The target is arsenate reductase from Actinomycetes.

Target sequence: MDLPLADDWVTTACTLPTAEQPLRVAEFDAVFASSLRQLSRPDRSTAELRLSPPAGTSYGELRAVVADLTERETRCCSFFSFALADEGEHLLVRITVPPTQVAVLDALATRAQPPHE

Starting minibinder: MTDEEYEALIERIAREMLDSPLYRPAARRELRTLRLRLEKNRGDPEARREIYERQLAIMEYLRERYRAARRRRARQ

Co-folded model of the target and the binder:
């Protein structure tokens, strides 16, 4: 099944109401489907995402969308740490979690898929 | 709202995002999700209503994010 239910990785530790959790997952899915080029795991608590804009989207637009999304996620799920770095036309997003939340990061990484899906 | 009215509304919202390479894949994915969930619940009107309401809320949210991104782009 290539369309899993939203909220696979959203935990009860988030302050978002349950009805809003699928909305946030769908927003991350949009970024993954359109812009994710590589995902790597430097260690169990860290994921690094390499994003680039799809044709017809500027780097600045992509960066603004991702910055807004990750900022909102941090307010809801404070255990996520997002660090954004510019790498030419690529945006690097480093996601770090405490050791107690590695399963959440694993679920996020599994849900992230190349655009070919 | 009837099934037809829900479907027309959700599809209209999705069409608004088809000109965005950033949001088009998400709009298409959510339409496919709607179809799959409705197929799995053909005999359950209450479940189908919940599916429609959830998918409409998701599509409306995506449209709002698309419109916000479009507004940022228009400013510079």

Every structure and binding outcome we discuss comes from computation, and none has been measured.

## Design 1: L22R+R29F

We begin with L22R+R29F, which is expected to hurt binding badly. In the starting binder, loop residue L22 rests against the target's P54, T57 and E61, while R29, on helix 2, touches target L3 and forms a salt bridge with D29. The mutant has no reliable placement on the target. Burying a charge or losing that bridge could be responsible, but we can't separate the two.

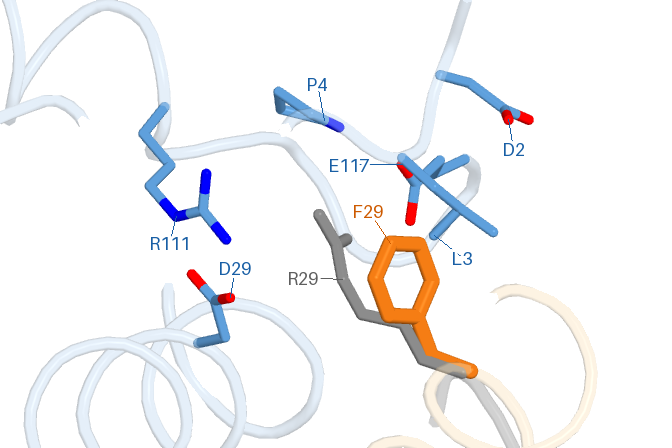
R29F overlaid on the earlier pose near target L3, D29 and R111, with the old side chain gray, the new one orange and target residues blue. Each close-up shows one of several predicted models, with close polar atoms joined by dashes; the description keeps to bonds found in a majority of the models.

## Design 2: Y61L

Back on the starting binder, Y61L is expected to hurt. This helix 3 tyrosine lies against target L23 and E27 and hydrogen-bonds to E27 and R72. Leucine's side chain cannot make those bonds, a plausible explanation, though we have no dependable pose to check.

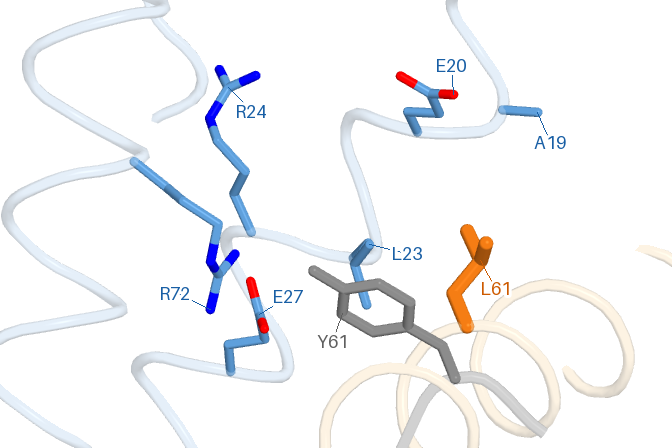
Y61L with target L23, E27 and R72.

## Design 3: Y61H+R73K

Now take Y61H+R73K, both on helix 3. The pair is expected to help greatly, and becomes the best design so far. Histidine still touches target L23 and hydrogen-bonds to E27, but gives up the bond to target R72. Lysine preserves arginine's salt bridge with target E61, and binder P21 slips off target A55. These contacts don't explain so large a gain. Perhaps the smaller ring fits better, but neither mutation can take the credit alone.

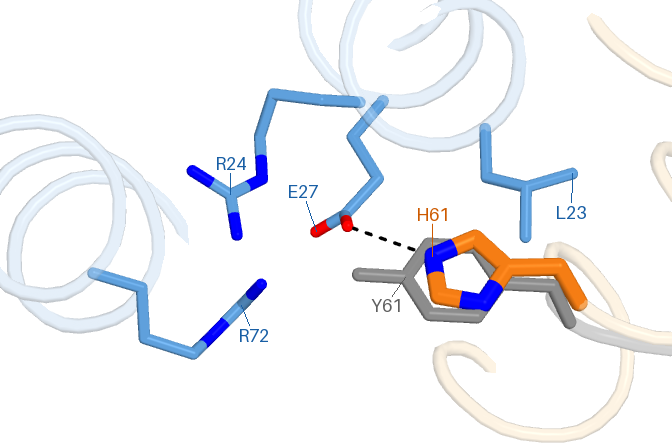
Y61H beside target L23, E27 and R72.

## Design 4: R29A+R72M

Building on that pair, we add R29A+R72M, and the expectation is that it hurts. Binder R29 lay against target D29, while binder R72, on helix 3, only brushed target A64 and V65. Neither replacement holds a lasting contact, and binder I58 leaves target L23. Position 29 may benefit from a positive charge beside the acidic D29, even with target R111 nearby.

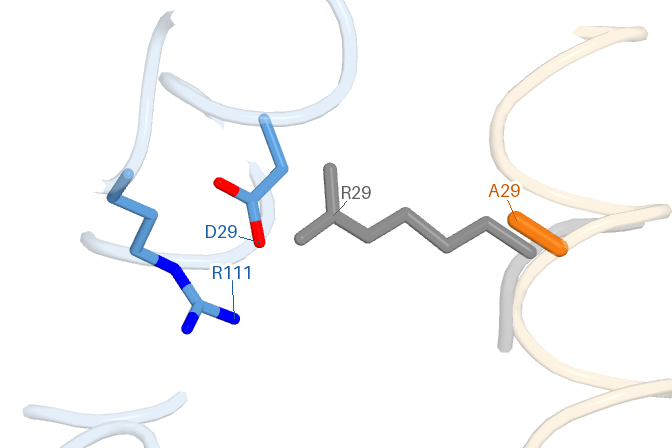
R29A near target D29 and R111.

## Design 5: R37I+R65P

What about R37I+R65P? It is expected to hurt severely. Binder R37, on helix 2, merely grazed target D7, but R65, on helix 3, leaned on target E27 and formed a salt bridge with D68. Neither new residue engages the target steadily. Proline both removes the charge and tends to disrupt helices, making it the likelier culprit.

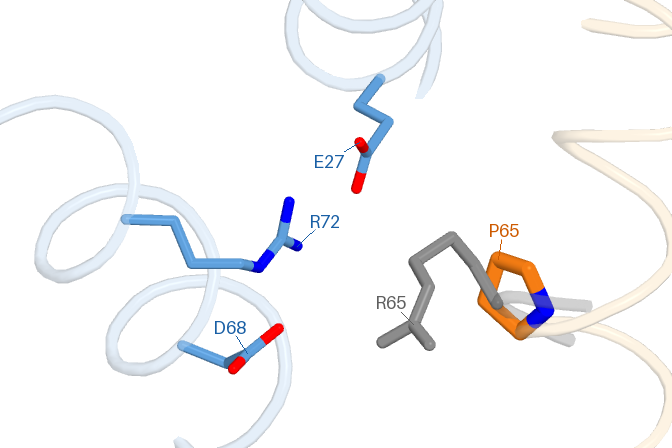
R65P with target E27, D68 and R72.

## Design 6: R29F+H61Y

R29F+H61Y is expected to hurt a great deal. Phenylalanine loses arginine's contact with target D29. Tyrosine recovers its hydrogen bond to target R72, yet binder P25 leaves target A33, and binder R54 and I58 leave target P22. Notice that an extra hydrogen bond can come with poorer packing elsewhere.

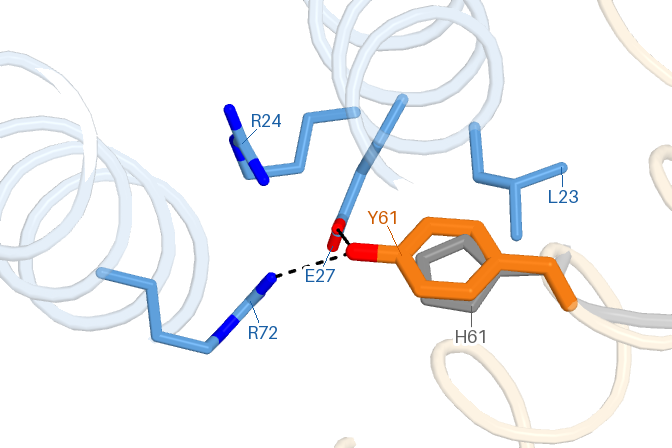
H61Y beside target L23, E27 and R72.

## Design 7: Y23F+K73R

Next comes Y23F+K73R, expected to hurt. Binder Y23, on helix 2, skimmed target V65, and phenylalanine, lacking the hydroxyl, finds no stable partner. Arginine at 73 bridges to target E61 just as lysine did. The contacts change too little to explain the result.

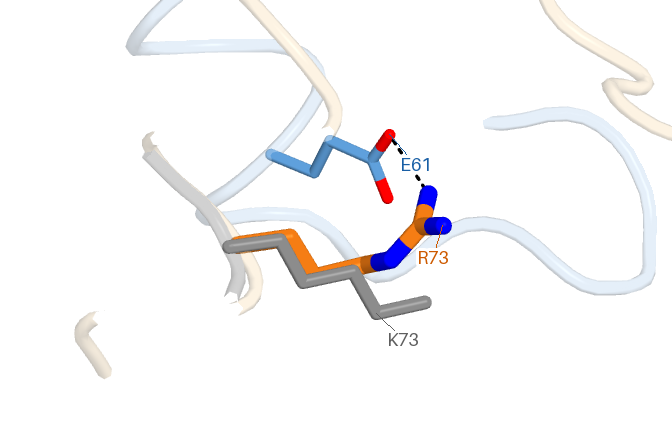
K73R with target E61.

## Design 8: L22Q

On its own, L22Q is expected to hurt sharply. The binder's leucine nestled against target P54, T57 and E61, and with glutamine no convincing pose emerges. Since glutamine is similar in size but polar, we can infer that this patch prefers a hydrophobic side chain.

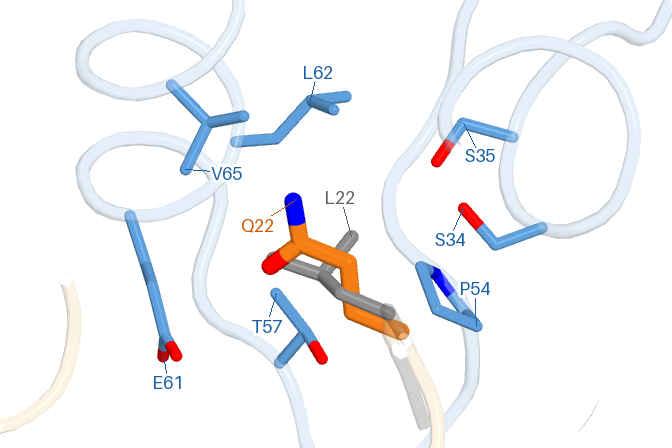
L22Q overlaid on the earlier pose near target P54, T57 and E61.

## Design 9: A69F

On helix 3, A69F is expected to hurt. Alanine scarcely reached target V65, whereas phenylalanine presses against both V65 and E61. Meanwhile, binder P21 gains target A55 and binder L22 loses target T57. The bulky ring may win its contacts by shifting the neighboring loop.

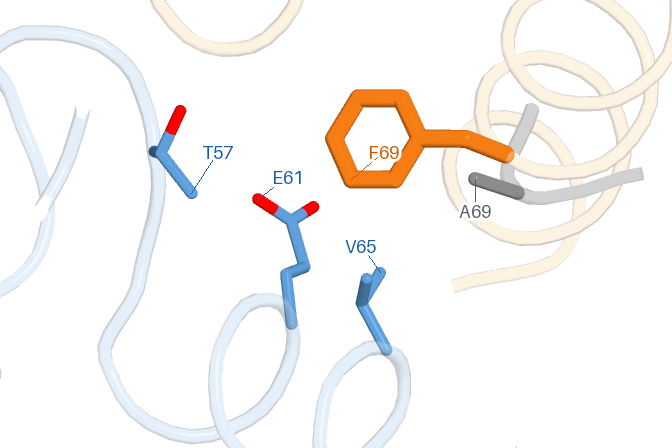
A69F among target T57, E61 and V65.

## Design 10: R65Y

We turn to R65Y, which is expected to hurt badly. Arginine offered a long chain to lay against target E27 and a positive tip for D68. Tyrosine is neutral and stiffer, and the binder's placement becomes uncertain. Together with the proline result, this suggests that the charge and reach matter, despite the nearby positive charge of target R72.

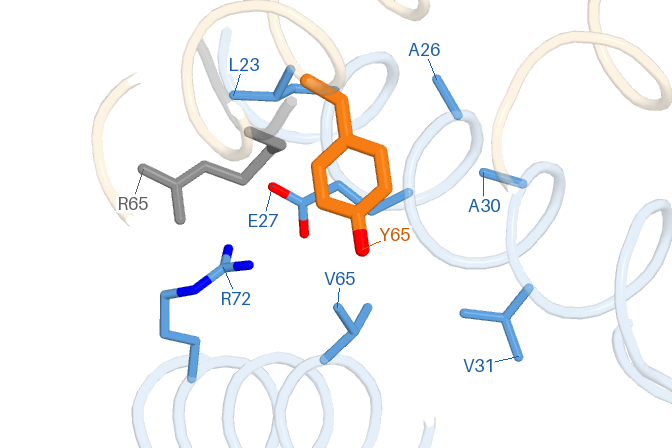
R65Y with target E27, V65 and R72.

## Design 11: R54F

Earlier along helix 3, R54F is expected to help. Arginine touched target P22 and formed a salt bridge with D8. Phenylalanine gives up the bridge and settles against both target L5 and P22. Binder R37 also picks up target P4, although binder I58 loses target P22 and L23. An aromatic ring probably suits this leucine and proline surface better than a charge does. The best design so far now carries R54F+Y61H+R73K.

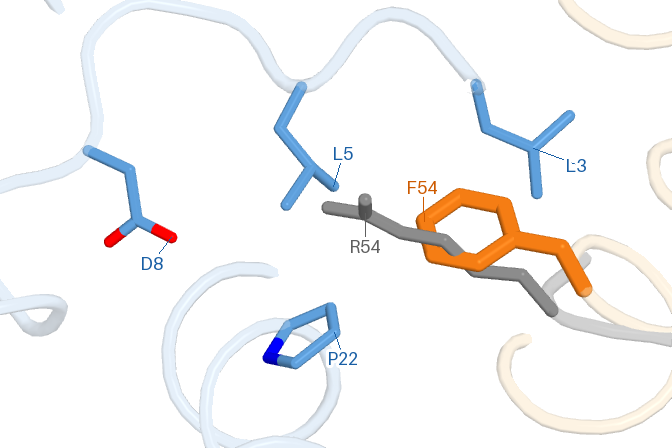
R54F among target L5, D8 and P22.

## Design 12: P21G+H61Y

From there, P21G+H61Y is expected to hurt greatly. The binder's loop proline sat against target P54, A55 and G56, while glycine makes only glancing contacts and probably loosens the loop. Tyrosine again bonds to target R72, but binder L62 loses target A26. Both returns to tyrosine have fared poorly, though each came with a second mutation.

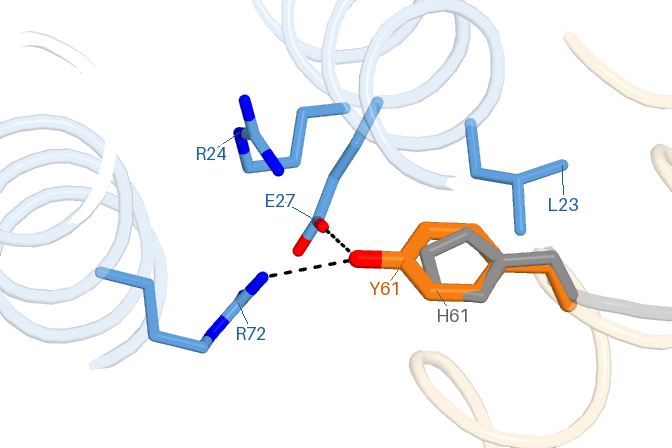
H61Y near target L23, E27 and R72.

## Design 13: L22Q+E50Q

Consider L22Q+E50Q, a pair expected to hurt severely. Binder L22 touched target P54 and T57, and E50, on helix 3, touched target M1. The mutant cannot be placed reliably. L22Q alone behaved the same way, so we learn little about position 50.

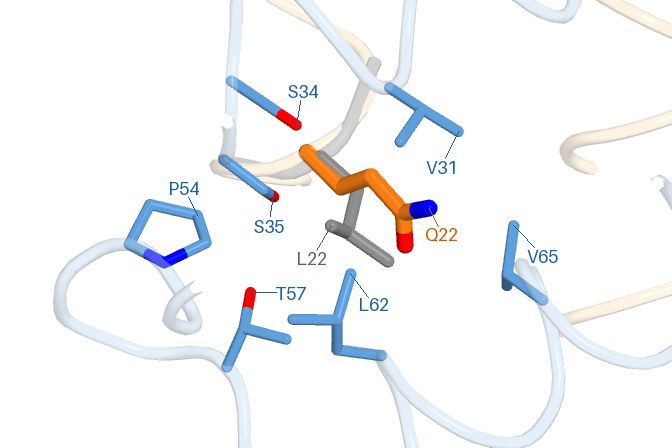
L22Q overlaid on the earlier pose near target P54, T57 and L62.

## Design 14: P21N+L22W

Changing two loop neighbors, P21N+L22W, is expected to hurt a great deal. The original pair covered the target loop from P54 to T57, and the new pair yields no trustworthy pose. Asparagine lacks proline's rigidity, and tryptophan, though hydrophobic, may be too large.

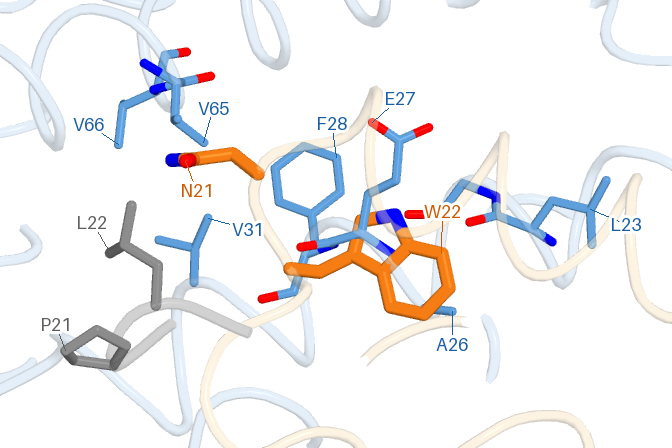
P21N+L22W overlaid on the earlier pose, with target L23, E27, V31 and V65.

## Design 15: H61L+L62F

With H61L+L62F on helix 3, we expect the changes to hurt badly. Leucine at 61 still touches target L23 and E27 but cannot hydrogen-bond. Phenylalanine at 62 keeps target A26 and adds A30. Elsewhere, binder R29, R65 and K73 lose their salt bridges to target D29, D68 and E61. The added hydrophobic contact seems a poor trade for those polar interactions.

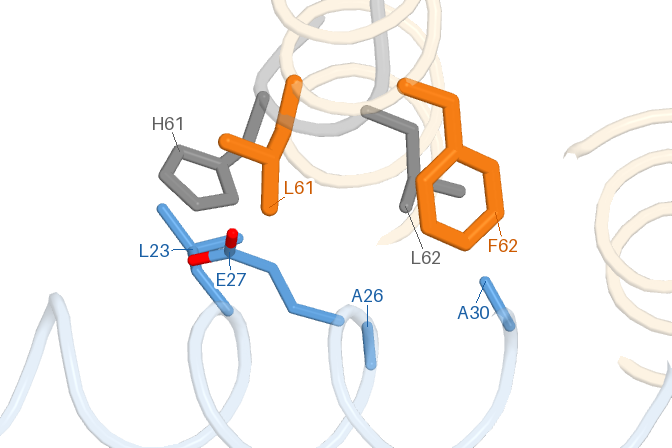
H61L+L62F with target L23, A26, E27 and A30.

## Design 16: L22I+E50F

L22I+E50F is expected to hurt sharply. Isoleucine keeps target P54 and T57 and adds target L62, while phenylalanine at 50 exchanges target M1 for L3 and P4. These contacts don't account for the drop. Isoleucine's branching or the loss of glutamate could matter, but neither is tested alone.

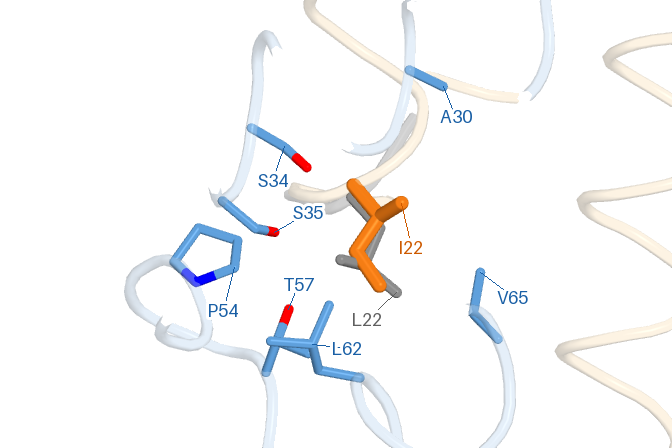
L22I among target P54, T57 and L62.

## What the target wants

The best design overall is design 11, carrying R54F+Y61H+R73K. Together these mutations are expected to help greatly relative to the start, and the interface is predicted with confidence.

Final sequence: MTDEEYEALIERIAREMLDSPLYRPAARRELRTLRLRLEKNRGDPEARREIYEFQLAIMEHLRERYRAARRRKARQ

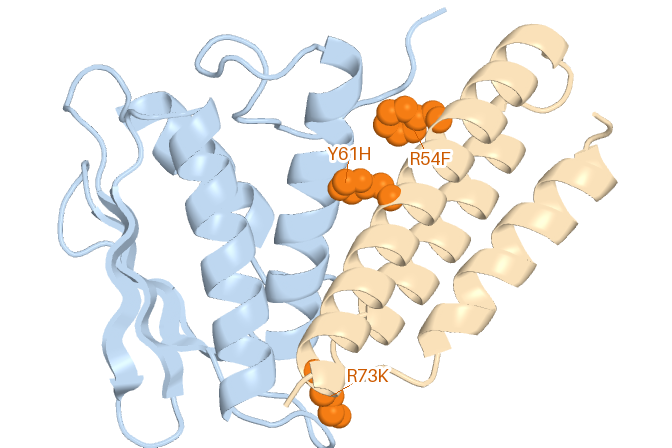
The final complex, with the target pale blue, the binder pale orange and the side chains of R54F+Y61H+R73K as orange spheres.

So what do the predictions favor? In the binder's loop, they favor a rigid proline at 21 and a hydrophobic leucine at 22, set against the target stretch from P54 to T57. On helix 3, they favor an aromatic ring at 54 for target L5 and P22, and a compact hydrogen-bonding side chain at 61 for target E27, with leucine at 62 resting on target A26. Positive residues at binder 29, 65 and 73 meet the target's acidic D29, D68 and E61. Remember that the preferences at 21, 29, 62 and 73, and for histidine over tyrosine at 61, rest on paired mutations.

The predictions argue against a polar residue at binder 22, leucine at 61, replacing arginine at 65 with tyrosine or proline, and a bulky ring at 69. Added hydrophobic bulk is favored where it meets a matching nonpolar patch while leaving the loop contacts and the remaining salt bridges in place.